Scientist: The target is an ankyrin repeat protein from Cymbomonas tetramitiformis: MLRYAMTFTHARVPYQLLILTASLDRVDILKLTLPAGRPNALTQQRMCGLTAKHNGVKCLSYLRENGYAWDTSTAVGAARFGSHECLDYALTHGCPRDEEAITRTATQAEHLDCLKCALKHGCQLSEQIREQLRMFQVDEDNPCDVYLRTLF

The starting minibinder is: VEEEARAIRRAARRPIRRTIRRIARQIRRSRRRGRPFRLTAEDIEDLQDAAALEQSRDEGIFSFLIALLAA

Computed backbone of the complex, before any changes:
Amino acid sequence: MLRYAMTFTHARVPYQLLILTASLDRVDILKLTLPAGRPNALTQQRMCGLTAKHNGVKCLSYLRENGYAWDTSTAVGAARFGSHECLDYALTHGCPRDEEAITRTATQAEHLDCLKCALKHGCQLSEQIREQLRMFQVDEDNPCDVYLRTLF
Amino acid sequence: VEEEARAIRRAARRPIRRTIRRIARQIRRSRRRGRPFRLTAEDIEDLQDAAALEQSRDEGIFSFLIALLAA
Repeated sequence: MLRYAMTFTHARVPYQLLILTASLDRVDILKLTLPAGRPNALTQQRMCGLTAKHNGVKCLSYLRENGYAWDTSTAVGAARFGSHECLDYALTHGCPRDEEAITRTATQAEHLDCLKCALKHGCQLSEQIREQLRMFQVDEDNPCDVYLRTLF
Repeated sequence: VEEEARAIRRAARRPIRRTIRRIARQIRRSRRRGRPFRLTAEDIEDLQDAAALEQSRDEGIFSFLIALLAA
């Protein structure tokens, strides 16, 4: 039987299961594994953030359609992990945004698709990036640095 | 069943690989600029999540997911 689920006497979100479910983007599994009661806001924010980090865009949409809270960590986490579909969803649907953290994180993690997504949504370049461009400091191995040079 | 197991293994490897590669790039960047490397709270959280995923192979979560996917 489902021994893992049966060992819980208090509702806790098994975050490893959520990470795997989001990576597979299986909303049907998400529905089966969500806690029976609605978790507190901090837990909801962590759930949205983990789902976004792992590019579970259908799963993230499901959580948001059901009113799960999110915070700036959702978009920043998607940028950090190269999860550009979830980043696009978050920025389209009014996720609280730390625009400089998003652009900085996408660039440092070398996720060009996320940097392009952030710029498409009008996110401000971080001061770190602006200083790098002023100093002509381009890491030729970083596709984000190469791309930014072509724009500026 | 075999297909499901492969999908779950791929799903577990990606977060771990991305975390390790990102942190390695940060270390290289810090060395190139002559700056000390420091883990952020987000780095620590990501490493903790990666460690938990590696451990879950031994705790039956993969078997649970395989059963769900095969049903």

All structures and outcomes here come from computation, with no affinity measured.

The first step is A11E+R25A+Q26E, in binder helix 1. A11 rests on target L24, R25 bonds to target E110 and the A109 backbone, and Q26 grazes target Q108. What happens?

Colleague: The calculation disfavors it, so the start remains the incumbent. The binder shifts: E11 still meets L24, but A25 only brushes E110 and E26 has no stable partner. Losing arginine's salt bridge and hydrogen bond may contribute.

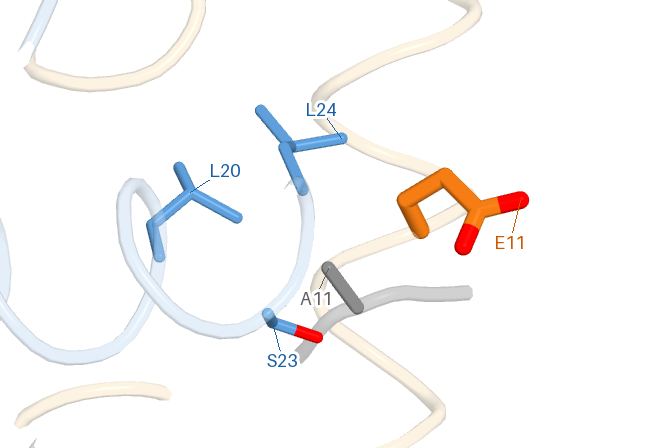
Binder A11E beside target L20, S23 and L24, with the old side chain gray, the new one orange and target residues blue. Throughout, dashed lines are the polar contacts of just the one model drawn; the text goes by what most predictions agree on, which may be fewer bonds.

Scientist: What about A12D+R28K+E42F? In helix 1, A12 skims target L20 and R28 is free; in helix 2, E42 lies against target R80.

Colleague: That is predicted to bind worse. F42 covers target V76 and R80, K28 stays free, and D12 presses on L20. Placing a charge against leucine while removing one beside arginine is plausibly a poor trade.

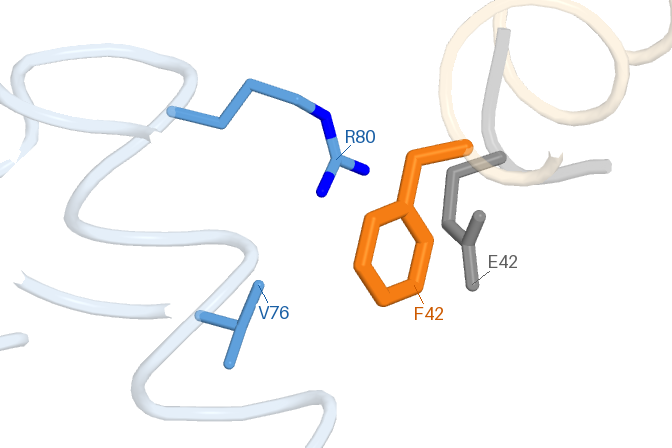
E42F with target V76 and R80.

Scientist: And E42Y+L69E? The same glutamate changes, along with helix 3's L69, which contacts target I29.

Colleague: It is strongly disfavored by the calculation. The binder's placement is too uncertain to read contacts, though glutamate seems ill suited to a hydrophobic neighbor like I29.

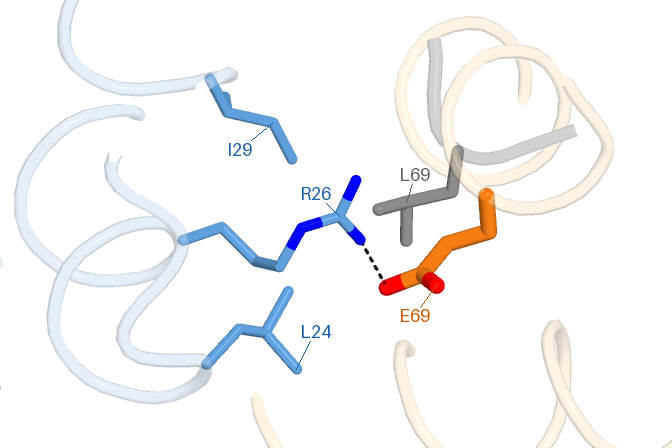
L69E with target L24, R26 and I29.

Scientist: Next is I8W+R25S+L69R. Helix 1's I8 lightly touches target L20 and L24, while R25 and L69 hold their original contacts.

Colleague: Predicted binding is much worse. W8 spreads over target L20, L24 and I29, but S25 loses arginine's bonds and R69 merely grazes target L32. Binder L65 also leaves L20 and I29, so tryptophan may displace existing packing.

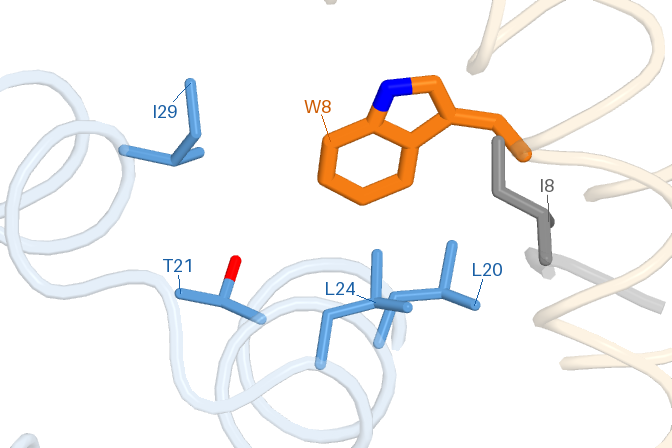
I8W with target L20, T21, L24 and I29.

Scientist: How does A11I+D46E fare? A11 sits on target L24, and helix 2's D46 bridges target K53 and R80 while touching F81.

Colleague: The calculation disfavors it heavily and finds no reliable arrangement. Both side chains grow, so either might overfill a close fit.

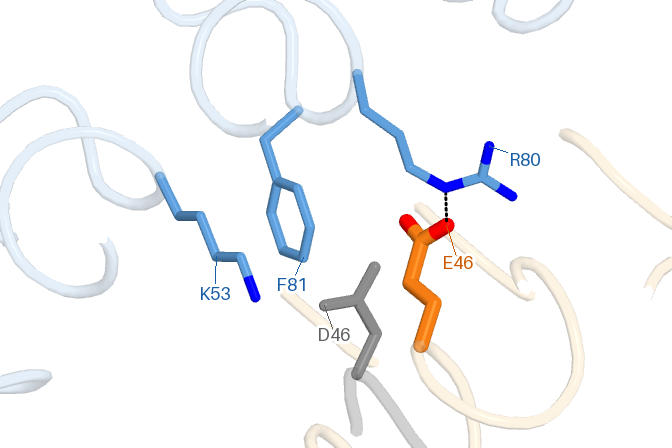
D46E with target K53, R80 and F81.

Scientist: Consider E42D+A52L+S56A, all in helix 2. E42 leans on target R80, A52 contacts target Q16, and S56 just reaches Q16.

Colleague: This is predicted to bind better and becomes the incumbent. D42 forms a salt bridge with R80, while L52 and A56 both nestle against Q16. The shorter acid may position its charge better, though the credit could be shared.

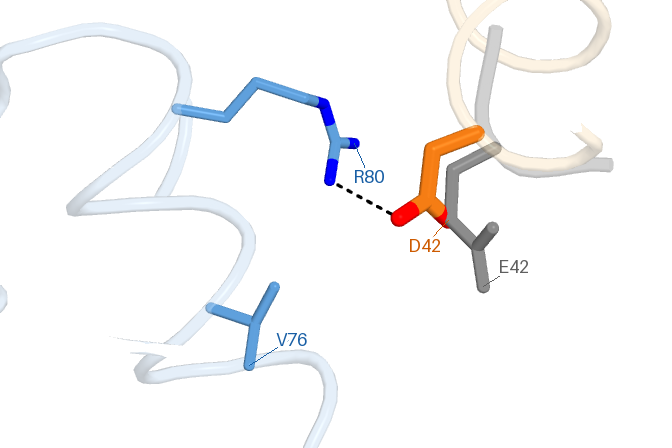
E42D with target V76 and R80.

Scientist: From there, R22V+D46M? Helix 1's R22 lies along target A109 and R80, despite the like charge, and D46 pairs with target K53 and R80.

Colleague: The prediction is far worse, with no trustworthy pose. Methionine cannot form salt bridges, a likely cost, but valine's shorter reach could matter too.

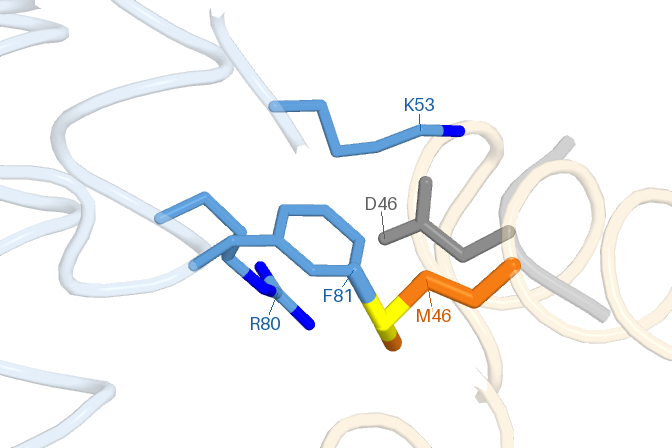
D46M with target K53, R80 and F81.

Scientist: What of R29T+G60I+F64R? Helix 1's R29 bonds to target E110 and the Q108 backbone, loop residue G60 has no partner, and helix 3's F64 touches target M1, Y4 and L17.

Colleague: That is sharply disfavored by the calculation. The binder moves, T29 only skims target E110 and D139, and neither I60 nor R64 holds a contact. Polar and hydrophobic anchors probably weaken together.

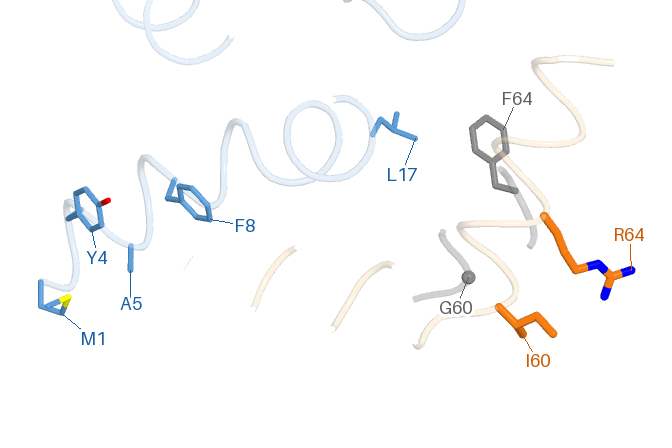
F64R and G60I with target M1, Y4, A5, F8 and L17.

Scientist: Then R22A+R29K+S63G? R22 contacts target R80 and A109, R29 engages target Q108 and E110, and helix 3's S63 is off the interface.

Colleague: It is predicted to bind much worse. K29 keeps the E110 salt bridge but loses the Q108 hydrogen bond, and A22 and G63 touch nothing steadily. Arginine's reach and bonding may matter beyond its charge, and glycine could loosen the helix.

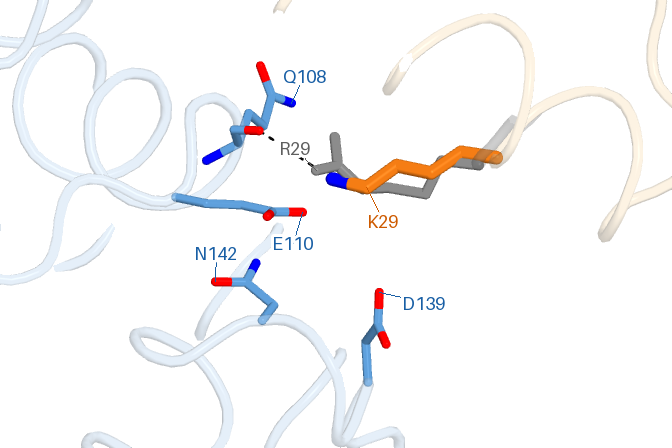
R29K with target Q108, E110, D139 and N142.

Scientist: Take I8S+D42N+L68I. I8 brushes target L20 and L24, D42 pairs with target R80, and helix 3's L68 meets target I29.

Colleague: The calculation comes out strongly against it, leaving the pose unresolved. Asparagine lacks the charge for the R80 salt bridge, which is one possible cause.

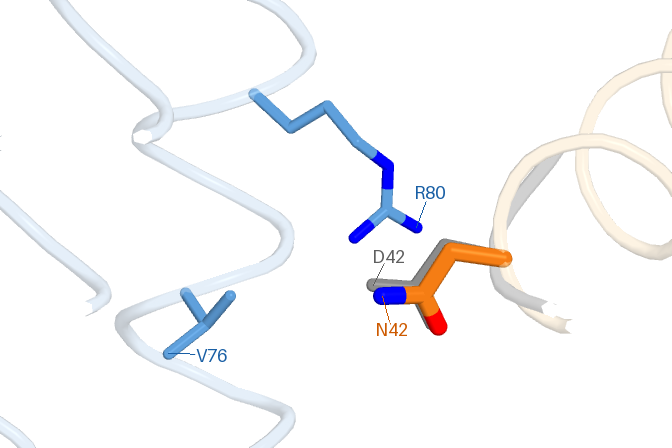
D42N with target V76 and R80.

Scientist: And P15V+L53I? Helix 1's P15 rests on target H54, and helix 2's L53 on target I19 and L20.

Colleague: The calculation favors it, making it the incumbent. V15 touches both I19 and H54, and I53 adds target Q16, although binder L52 loses its packing there. Binder R14 and R18 gain hydrogen bonds to target S23 and S83, respectively. Replacing proline may regularize helix 1, but neither substitution is tested alone.

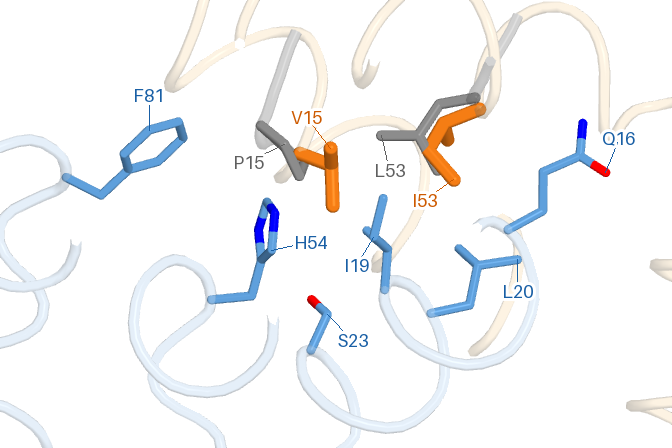
L53I and P15V with target Q16, I19, L20, S23, H54 and F81.

Scientist: What does A11G+L65F do? A11 touches target L24, and helix 3's L65 sits against target L17 and L20.

Colleague: Binding is predicted to be far worse. F65 additionally reaches target T21, L24 and I29, but G11 loses L24, and binder R14 loses a hydrogen bond to target S23. The ring may be too bulky, or glycine may destabilize helix 1.

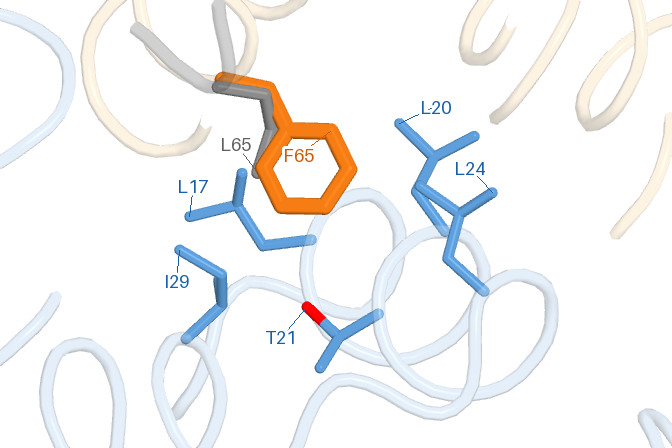
L65F with target L17, L20, T21, L24 and I29.

Scientist: Now R32N+L65E. Helix 1's R32 forms a salt bridge with target D139, and L65 again starts on target L17 and L20.

Colleague: This is disfavored by the calculation. Neither new residue keeps a steady contact. Asparagine gives up the charge pairing, and glutamate presumably suits those leucines poorly.

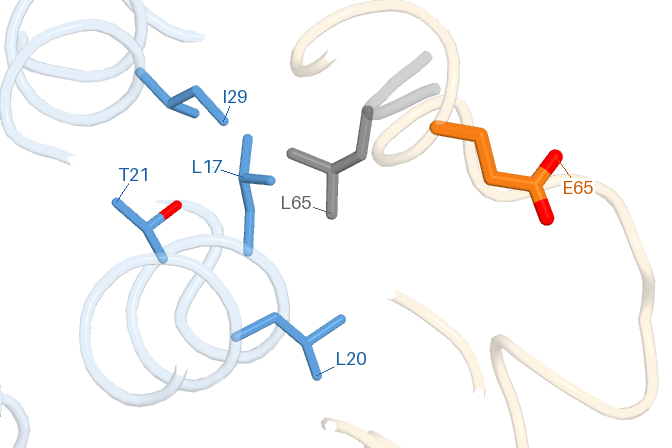
L65E with target L17, L20, T21 and I29.

Scientist: How about I8V+D49E? I8 grazes target L24, while helix 2's D49 touches target I19 and bridges R46 and K53.

Colleague: It is predicted to bind better and takes over as the incumbent. V8 has no lasting contact. E49 keeps the K53 salt bridge and meets target L50, giving up I19 and R46. The contacts do not clearly explain the gain.

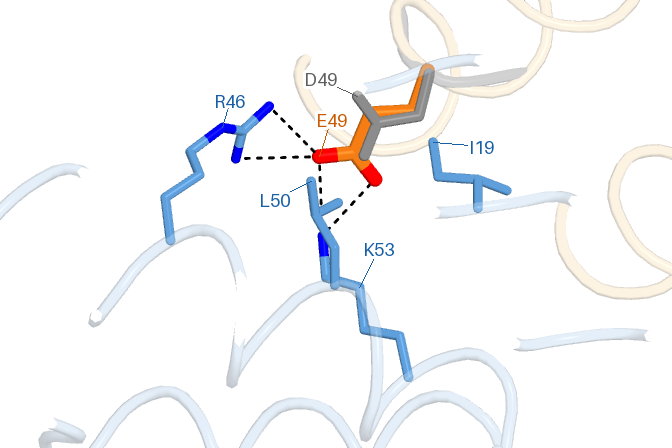
D49E with target I19, R46, L50 and K53.

Scientist: Next, Q55E+L69F. Helix 2's Q55 hydrogen-bonds to target R12, and L69 lies against target R26 and I29.

Colleague: The calculation disfavors the pair. E55 makes a salt bridge with R12, and F69 keeps leucine's partners, so the contacts offer no evident reason.

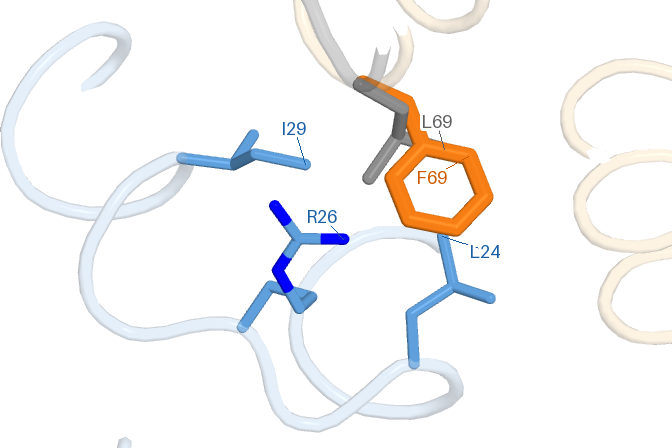
L69F with target L24, R26 and I29.

Scientist: And A12K+F64Y? A12 skims target L20, and F64 rests on target L17.

Colleague: That is predicted to bind worse. K12 still only skims L20, while Y64 keeps L17 and adds target M1. Extra polarity near hydrophobic residues might be the cost.

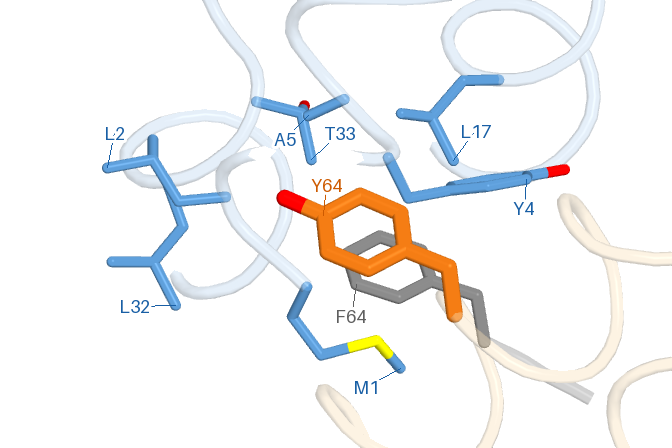
F64Y with target M1, L2, Y4, A5, L17, L32 and T33.

Scientist: Which design comes out best overall?

Colleague: The one carrying I8V+P15V+E42D+D49E+A52L+L53I+S56A, which has a confidently modelled interface and is predicted to bind far better than the start: VEEEARAVRRAARRVIRRTIRRIARQIRRSRRRGRPFRLTADDIEDLQEAALIEQARDEGIFSFLIALLAA

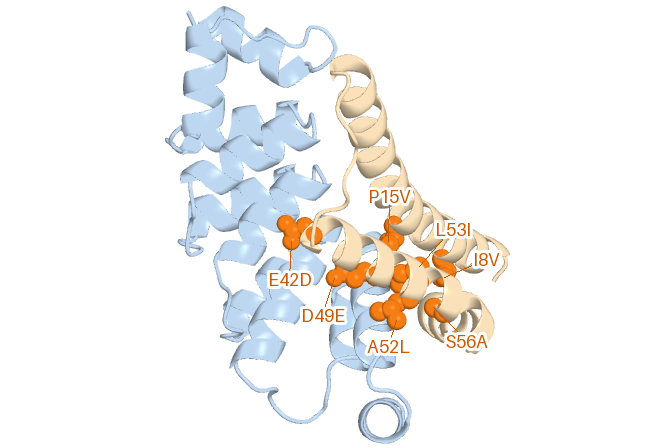
The final complex, with the target pale blue, the binder pale orange and side chains that differ from the start as orange spheres.

Scientist: What does this target want from a binder?

Colleague: The predictions favor matching its hydrophobic and charged patches, although substitutions always come in groups, so individual preferences are inferred.

Target L17, I19, L20, L24 and I29 suit nonpolar partners: binder A11, V15, I53, F62, F64, L65, L68 and L69. Binder L52 and A56 sit beside target Q16. Target K53 and R80 suit acids, with aspartate at binder 42 and 46 and glutamate at 49. Along helix 1, the favored design keeps arginines: R14 for target S23, R18 for F81 and S83, R22 and R25 around A109, R29 for Q108 and E110, and R32 for D139 and D141.

The predictions argue against shortening the arginines at binder 22, 25, 29 and 32, replacing D46, putting charges on the hydrophobic face of helix 3, or adding bulky rings simply to gain contacts.